User: The target is a DUF402 domain-containing protein from Actinomycetes: MESGAAIRVEMTKWGDRPHWEYDGVYLGSDEHGEWLGFPVGTHYRRPGLDFVATFDGVTLVPAGGAAHLAAFNDERAKAAVYVDMTTPAAWEGHVLRSVDLDLDVVKLQDGTVYLDDEDEFAEHRVAYGYPDDVVAMAEASAASVLAAVTQGAAPYDGSAERWLGELALRRR

The starting minibinder is: QEDEEERERRREVYKERKRVLRELVRRAEEEGLNTEETLRLVIRSLRAKGYSDEEIEEFFRLYIFFGPTEEELEELMQ

Predicted structure:
């Protein structure tokens, strides 16, 4: 996919239930995977909500089919890093699709790191009927990501700064 | 140590209020509400649960993802 190409993210909850959808730009790739840009003004939409971003963000689609999508936001966002546990993302043309599996790892601008939405995950695994292997995948990914973010291990070591810079330059 | 305790407290308050948000967004989806209607429903529901306006405003300011701007929040709270 060419740098600067328009892309769309279509997240669902298990069972093809609507979740967040938003448009952005393909920035490029590196050893960590593919990087997508979402500038100030991006509409993040789901049923009942439409928010316009006041910050720039880039999202890493990890190489190797990892079970998460990692967002890295500039200093205007409340969360510096937000990682969704998901089924491995898949491209269909310029549309990236993935199933959000509820668990999230958050790093705030002050450095605080925590795992979020364990209660939602516990509820949905029963209500939506997650298979055992999907549960195991989400839990393993969440634990691995939580450790990596907490330790500042790659790609949570500043690797996203280049891509935030690329996004900022493209707006000029 | 004290900074860590403070961070943990903020996280717990945030998680509790986020559960309320999730429930009300789910209801809003079922009712076909738009964003303003959804957020007003959340505010009314939090007020009915006994949260002060200051506590509700703090929740939205601490909500780490997609939420109203300060201007939008001021309008919604009127």
């Amino acid at each position: 996919m060419e740098s600067g190409a328009a892309i769309r993210v279509e997240m669902t909850k298990w069972g093809d239930r609507p979740h967040w959808e938003y448009d952005g730009v393909y920035l490029g790739s590196d050893e960590h995977g593919e990087w997508l840009g979402f500038p100030v003004g991006t509409h993040y939409r789901r049923p009942g909500l439409d928010f316009v971003a006041t910050f720039d963000g880039v999202t890493l689609v990890p190489a190797g089919g990892a079970a998460h999508l990692a967002a890295f936001n500039d200093e205007r966002a409340k969360a510096a890093v937000y990682v969704d546990m998901t089924t491995p993302a898949a491209w269909e043309g310029h549309v990236l699709r993935s199933v959000d599996l509820d668990l999230d790892v958050v790093k705030l601008q002050d450095g605080t790191v925590y795992l979020d939405d364990e209660d939602e995950f516990a509820e949905h695994r029963v209500a939506y009927g997650y298979p055992d292997d999907v549960v195991a995948m989400a839990e393993a990914s969440a634990a691995s990501v939580l450790a990596a973010v907490t330790q500042g291990a790659a790609p949570y070591d500043g690797s996203a700064e280049r891509w935030l810079g690329e996004l900022a330059l493209r707006r000029r | 140590q004290e900074d860590e305790e403070e961070r943990e407290r903020r996280r717990e308050v945030y998680k509790e209020r986020k559960r309320v948000l999730r429930e009300l967004v789910r209801r809003a989806e079922e009712e076909g509400l738009n964003t303003e209607e959804t957020l007003r429903l959340v505010i009314r529901s939090l007020r009915a649960k006994g949260y002060s306006d200051e506590e509700i405003e703090e929740f939205f300011r601490l909500y780490i993802f997609f939420g109203p701007t300060e201007e939008e929040l001021e309008e919604l709270m009127q």

Where do they meet?

Model: Binder helix 1 faces the target's acidic D116, D117, E118, D119 and E120. Helix 2 lies against target G48 through F51, while the end of helix 3 and the following loop reach target Y44, F51, K78 and Y82. All structures and binding effects here are computed, not measured. Each step makes swaps in the template, the best binder so far.

User: True or false: R61E with I64V weakens predicted binding.

Model: False, predicted binding becomes far stronger, and this is the new template. In helix 3, E61 loses the backbone hydrogen bond to target K78 but may relieve charge repulsion. In the loop, V64 keeps target Y82, trades K78 and V106 for A79 and L108, and hydrogen-bonds to A79 backbone to backbone. Either swap could be responsible.

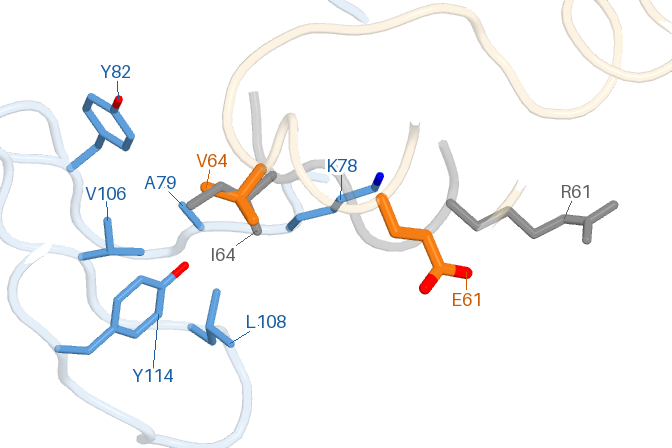
I64V and R61E near target K78, A79 and Y82, with old side chains gray, new ones orange and target residues blue. Here and below, any dashes link polar atoms that lie close in one sampled model; the discussion ignores those that don't recur across predictions.

User: Should I prioritize R11K with E61K?

Model: No, predicted binding falls. Helix 1 loses R11's salt bridge to target E118. Position 61 only grazes target K78 either way, though lysine brings back a like charge.

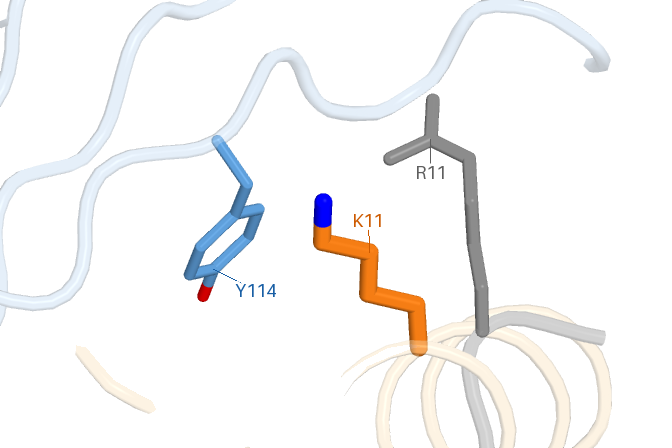
R11K near target Y114, with the old binder overlaid on the new pose.

User: Is the R11M, N34L variant predicted to bind less well than the template?

Model: Yes, far less well, with no reliable placement. Methionine cannot form R11's salt bridge to target E118, and loop residue N34 only skims target G48. Those contacts hardly explain so large a drop.

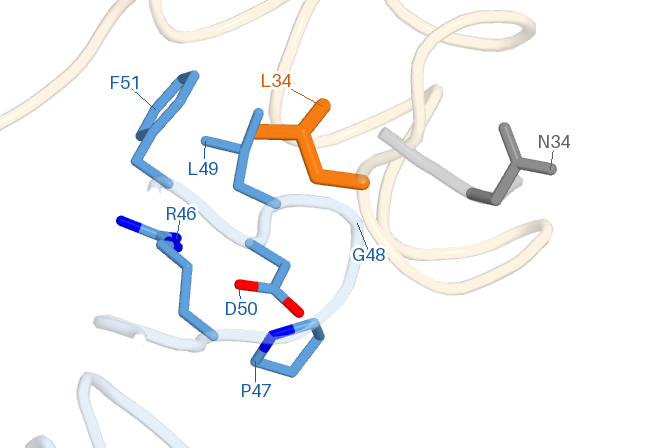
N34L near target G48, overlaid on the earlier pose.

User: Is R22E with T69E expected to increase affinity?

Model: No, a large decrease is expected. On helix 1, R22 pairs with target D117 and D119, whereas E22 pairs with target R46. Loop position 69 stays marginal to target T54. Acid beside the acidic stretch is the likelier problem.

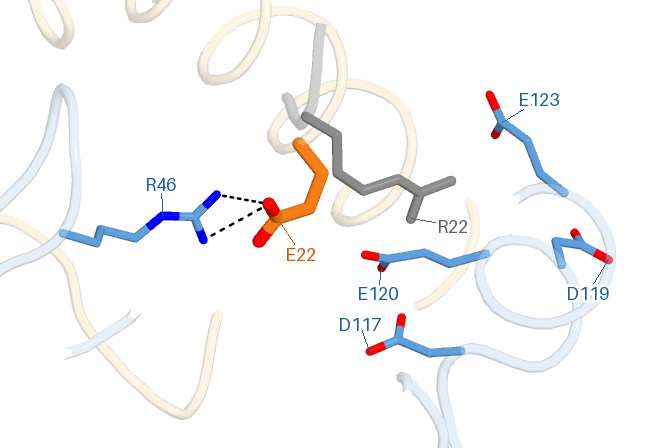
R22E among target R46, D117, D119 and E120.

User: Could R19H with G67W cost the binder some of its predicted grip?

Model: Yes, the modelled grip loosens sharply. Helix 1 loses R19's salt bridge to target D119. G67 brushes target F51, but tryptophan finds no lasting partner and may distort the loop. Binder L39 and F66 also lose target F51 and Y44, respectively.

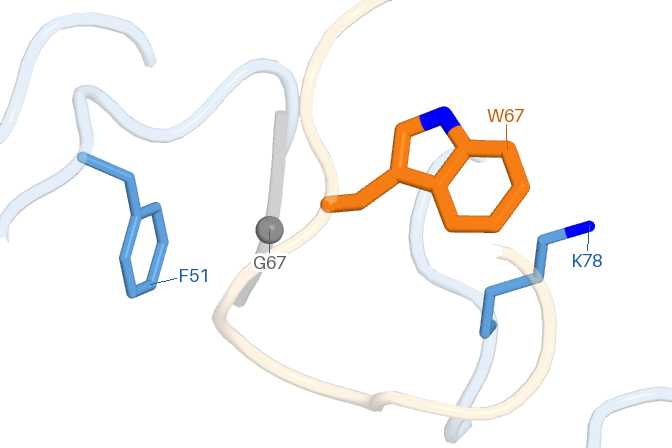
G67W near target F51 and K78.

User: True or false: V25D with F65K makes a weaker predicted binder.

Model: False, it is predicted to be stronger and becomes the template. Helix 1's position 25 exchanges contact with target L49 for a salt bridge to R46. In the loop, K65 gives up target F55 and N73, still rests on Y82 and pairs with D84. Lysine's long chain and charged tip plausibly suit that mixed patch, though neither swap is tested alone.

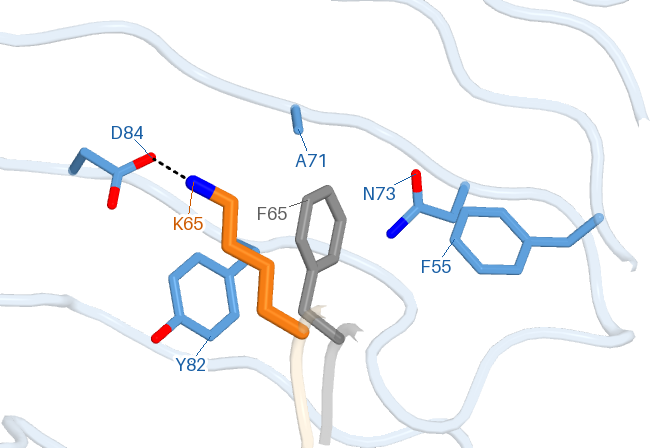
F65K near target F55, N73, Y82 and D84.

User: Should I prioritize A28G with T35S?

Model: Yes, predicted binding rises, and both swaps enter the template. Position 28 in helix 1 has no persistent target contact before or after. In helix 2, S35 keeps threonine's contact with target L49 and hydrogen bond to the D50 backbone, and now nestles against D50, perhaps because it is smaller. Binder D25 shifts from target R46 to L49. The credit cannot be divided.

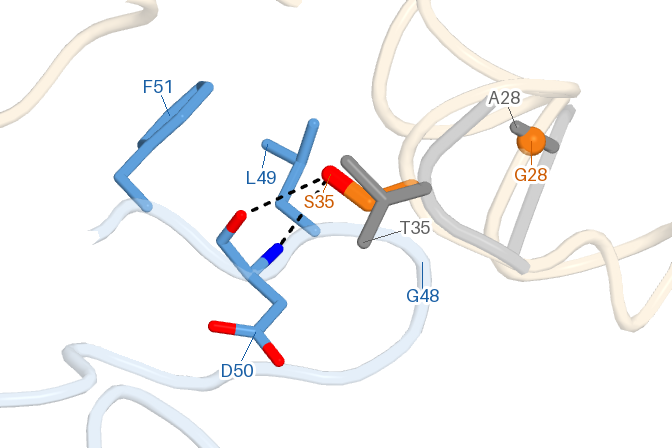
T35S and A28G, with target G48, L49, D50 and F51.

User: Does the S35E, L39H variant bind less well in the predictions?

Model: Yes, much less well, and its position is uncertain. Both swaps are in helix 2. Glutamate puts an acid where S35 meets target D50, and histidine makes L39's hydrophobic contact with target L49 and F51 more polar. Either could do harm.

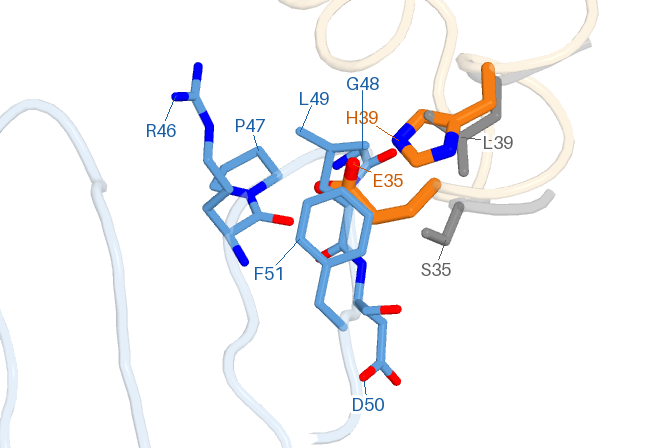
S35E and L39H near target L49, D50 and F51, overlaid on the earlier pose.

User: Is R22H with F60D expected to raise affinity?

Model: No, a steep decrease is expected, with no dependable pose. R22 now lies against target E120, and histidine is shorter and mostly neutral. F60 bonds to target K78 through its backbone, so aspartate may instead unsettle helix 3.

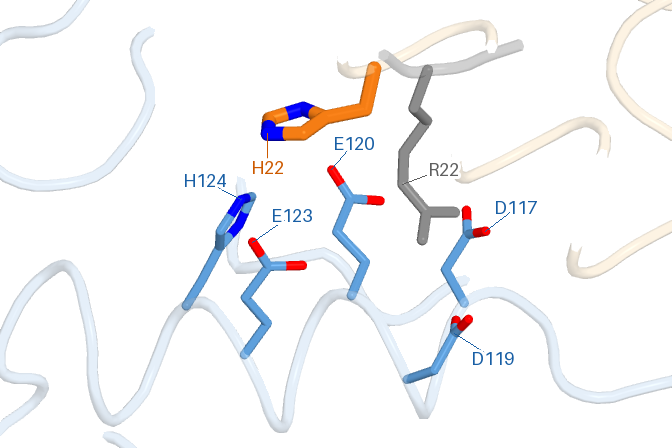
R22H near target D117, D119 and E120, overlaid on the earlier pose.

User: Could S35F with E61Q loosen the modelled grip?

Model: Yes, it loosens greatly in the model. F35 keeps target L49 but loses D50, and binder L39 leaves target L49 and F51, suggesting that the ring pushes helix 2 away. Neutral Q61 also loses the salt bridge that E61 makes with target K78 in this template.

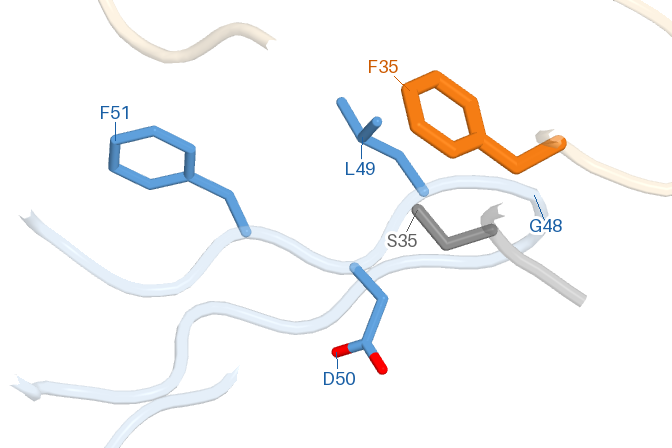
S35F beside target L49, D50 and F51.

User: True or false: S35T with F66E weakens predicted binding.

Model: True, it is predicted to be far weaker. T35 keeps serine's contacts and adds a hydrogen bond to target D50. In the loop, F66 sits among target W20, Y44 and F51, while E66 trades W20 for F55. Since earlier templates tolerate T35, a charge among those rings is the likelier cause.

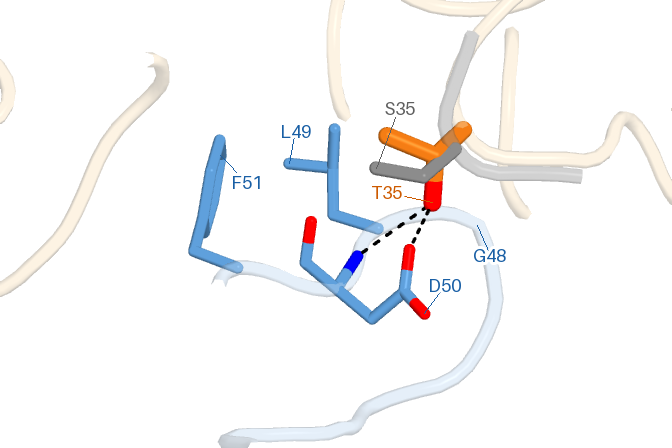
S35T beside target L49, D50 and F51.

User: Should I prioritize E29D with L33Q?

Model: No, predicted binding drops steeply, with no convincing placement. Helix 1's E29 leans on target P47, which aspartate may be too short to reach. Loop residue L33 scarcely meets target G48, so the contacts explain little.

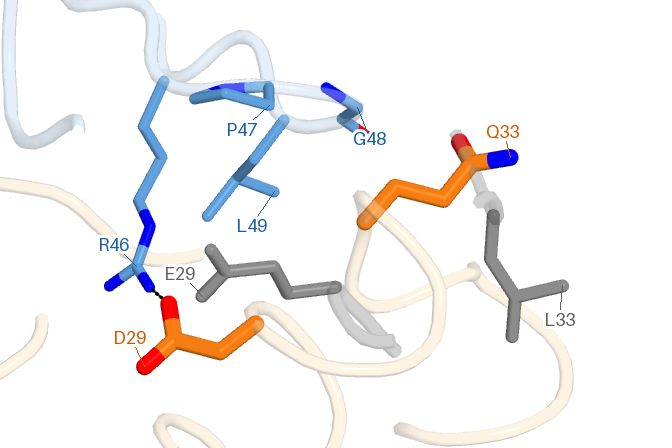
E29D and L33Q near target P47 and G48.

User: Is the Y14K, P68M variant predicted to bind less well than the template?

Model: Yes, far less well, and the pose is doubtful. Helix 1's Y14 rests on target D116 and hydrogen-bonds to it, while loop residue P68 lies against target F51. Both swaps replace a rigid ring with a flexible chain, which may blur the fit.

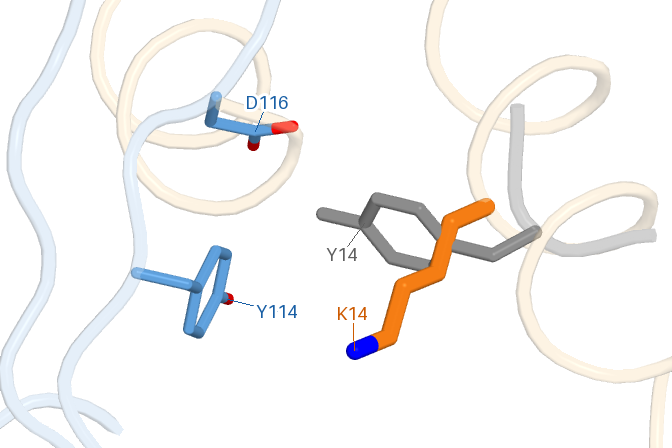
Y14K near target Y114 and D116, overlaid on the earlier pose.

User: Is S35D with K65D expected to increase affinity?

Model: No, a large decrease is expected, and no trustworthy pose emerges. Aspartate replaces S35 beside target D50, and replaces K65, the partner of target D84. Both plausibly set acid against acid.

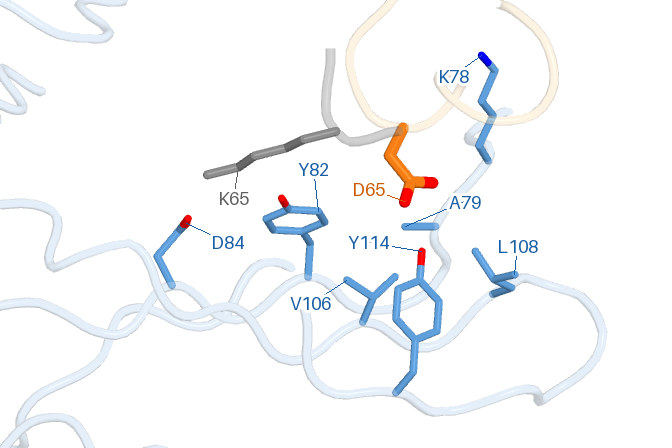
K65D near target Y82 and D84, overlaid on the earlier pose.

User: Could Y63V with F66Y cost some predicted grip?

Model: Yes, the computed grip is much looser. In the loop, V63 keeps the backbone hydrogen bond to target K78 but loses tyrosine's contact with F51. Y66 still meets target W20, Y44 and F51, though its hydroxyl may fit poorly. Binder D25 and L39 also lose target L49.

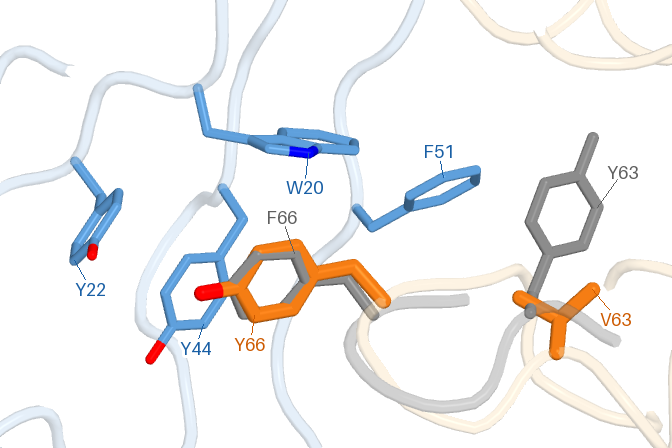
F66Y and Y63V, with target W20, Y44 and F51.

User: Which design is best overall?

Model: The one carrying V25D, A28G, T35S, R61E, I64V and F65K, with far better predicted binding than the start and a confidently modelled interface: QEDEEERERRREVYKERKRVLRELDRRGEEEGLNSEETLRLVIRSLRAKGYSDEEIEEFFELYVKFGPTEEELEELMQ

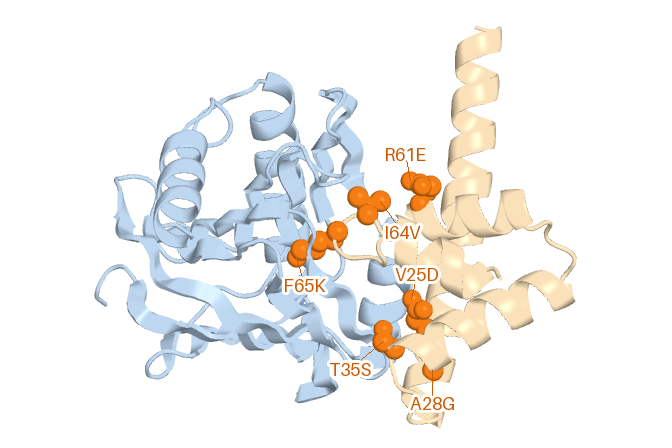
The final complex, with the target pale blue, the binder pale orange and changed side chains as orange spheres.

User: What does this target want from a binder?

Model: Every swap comes paired, so single positions are inferences. The predictions favor Y14, K18 and R22 along the target's acidic stretch. They favor a small hydroxyl residue at 35 beside target D50, with L39 covering target L49 and F51. Near target K78 they favor an acid at 61, with backbone hydrogen bonds from 60 and 63. In the loop, they favor Y63 and P68 on target F51, a compact V64 on Y82, K65 reaching D84, and F66 among W20, Y44 and F51.

They disfavor acids at binder positions 22, 35, 65 and 66, bulk at 35 or 67, and giving up the rings or leucine that cover target F51.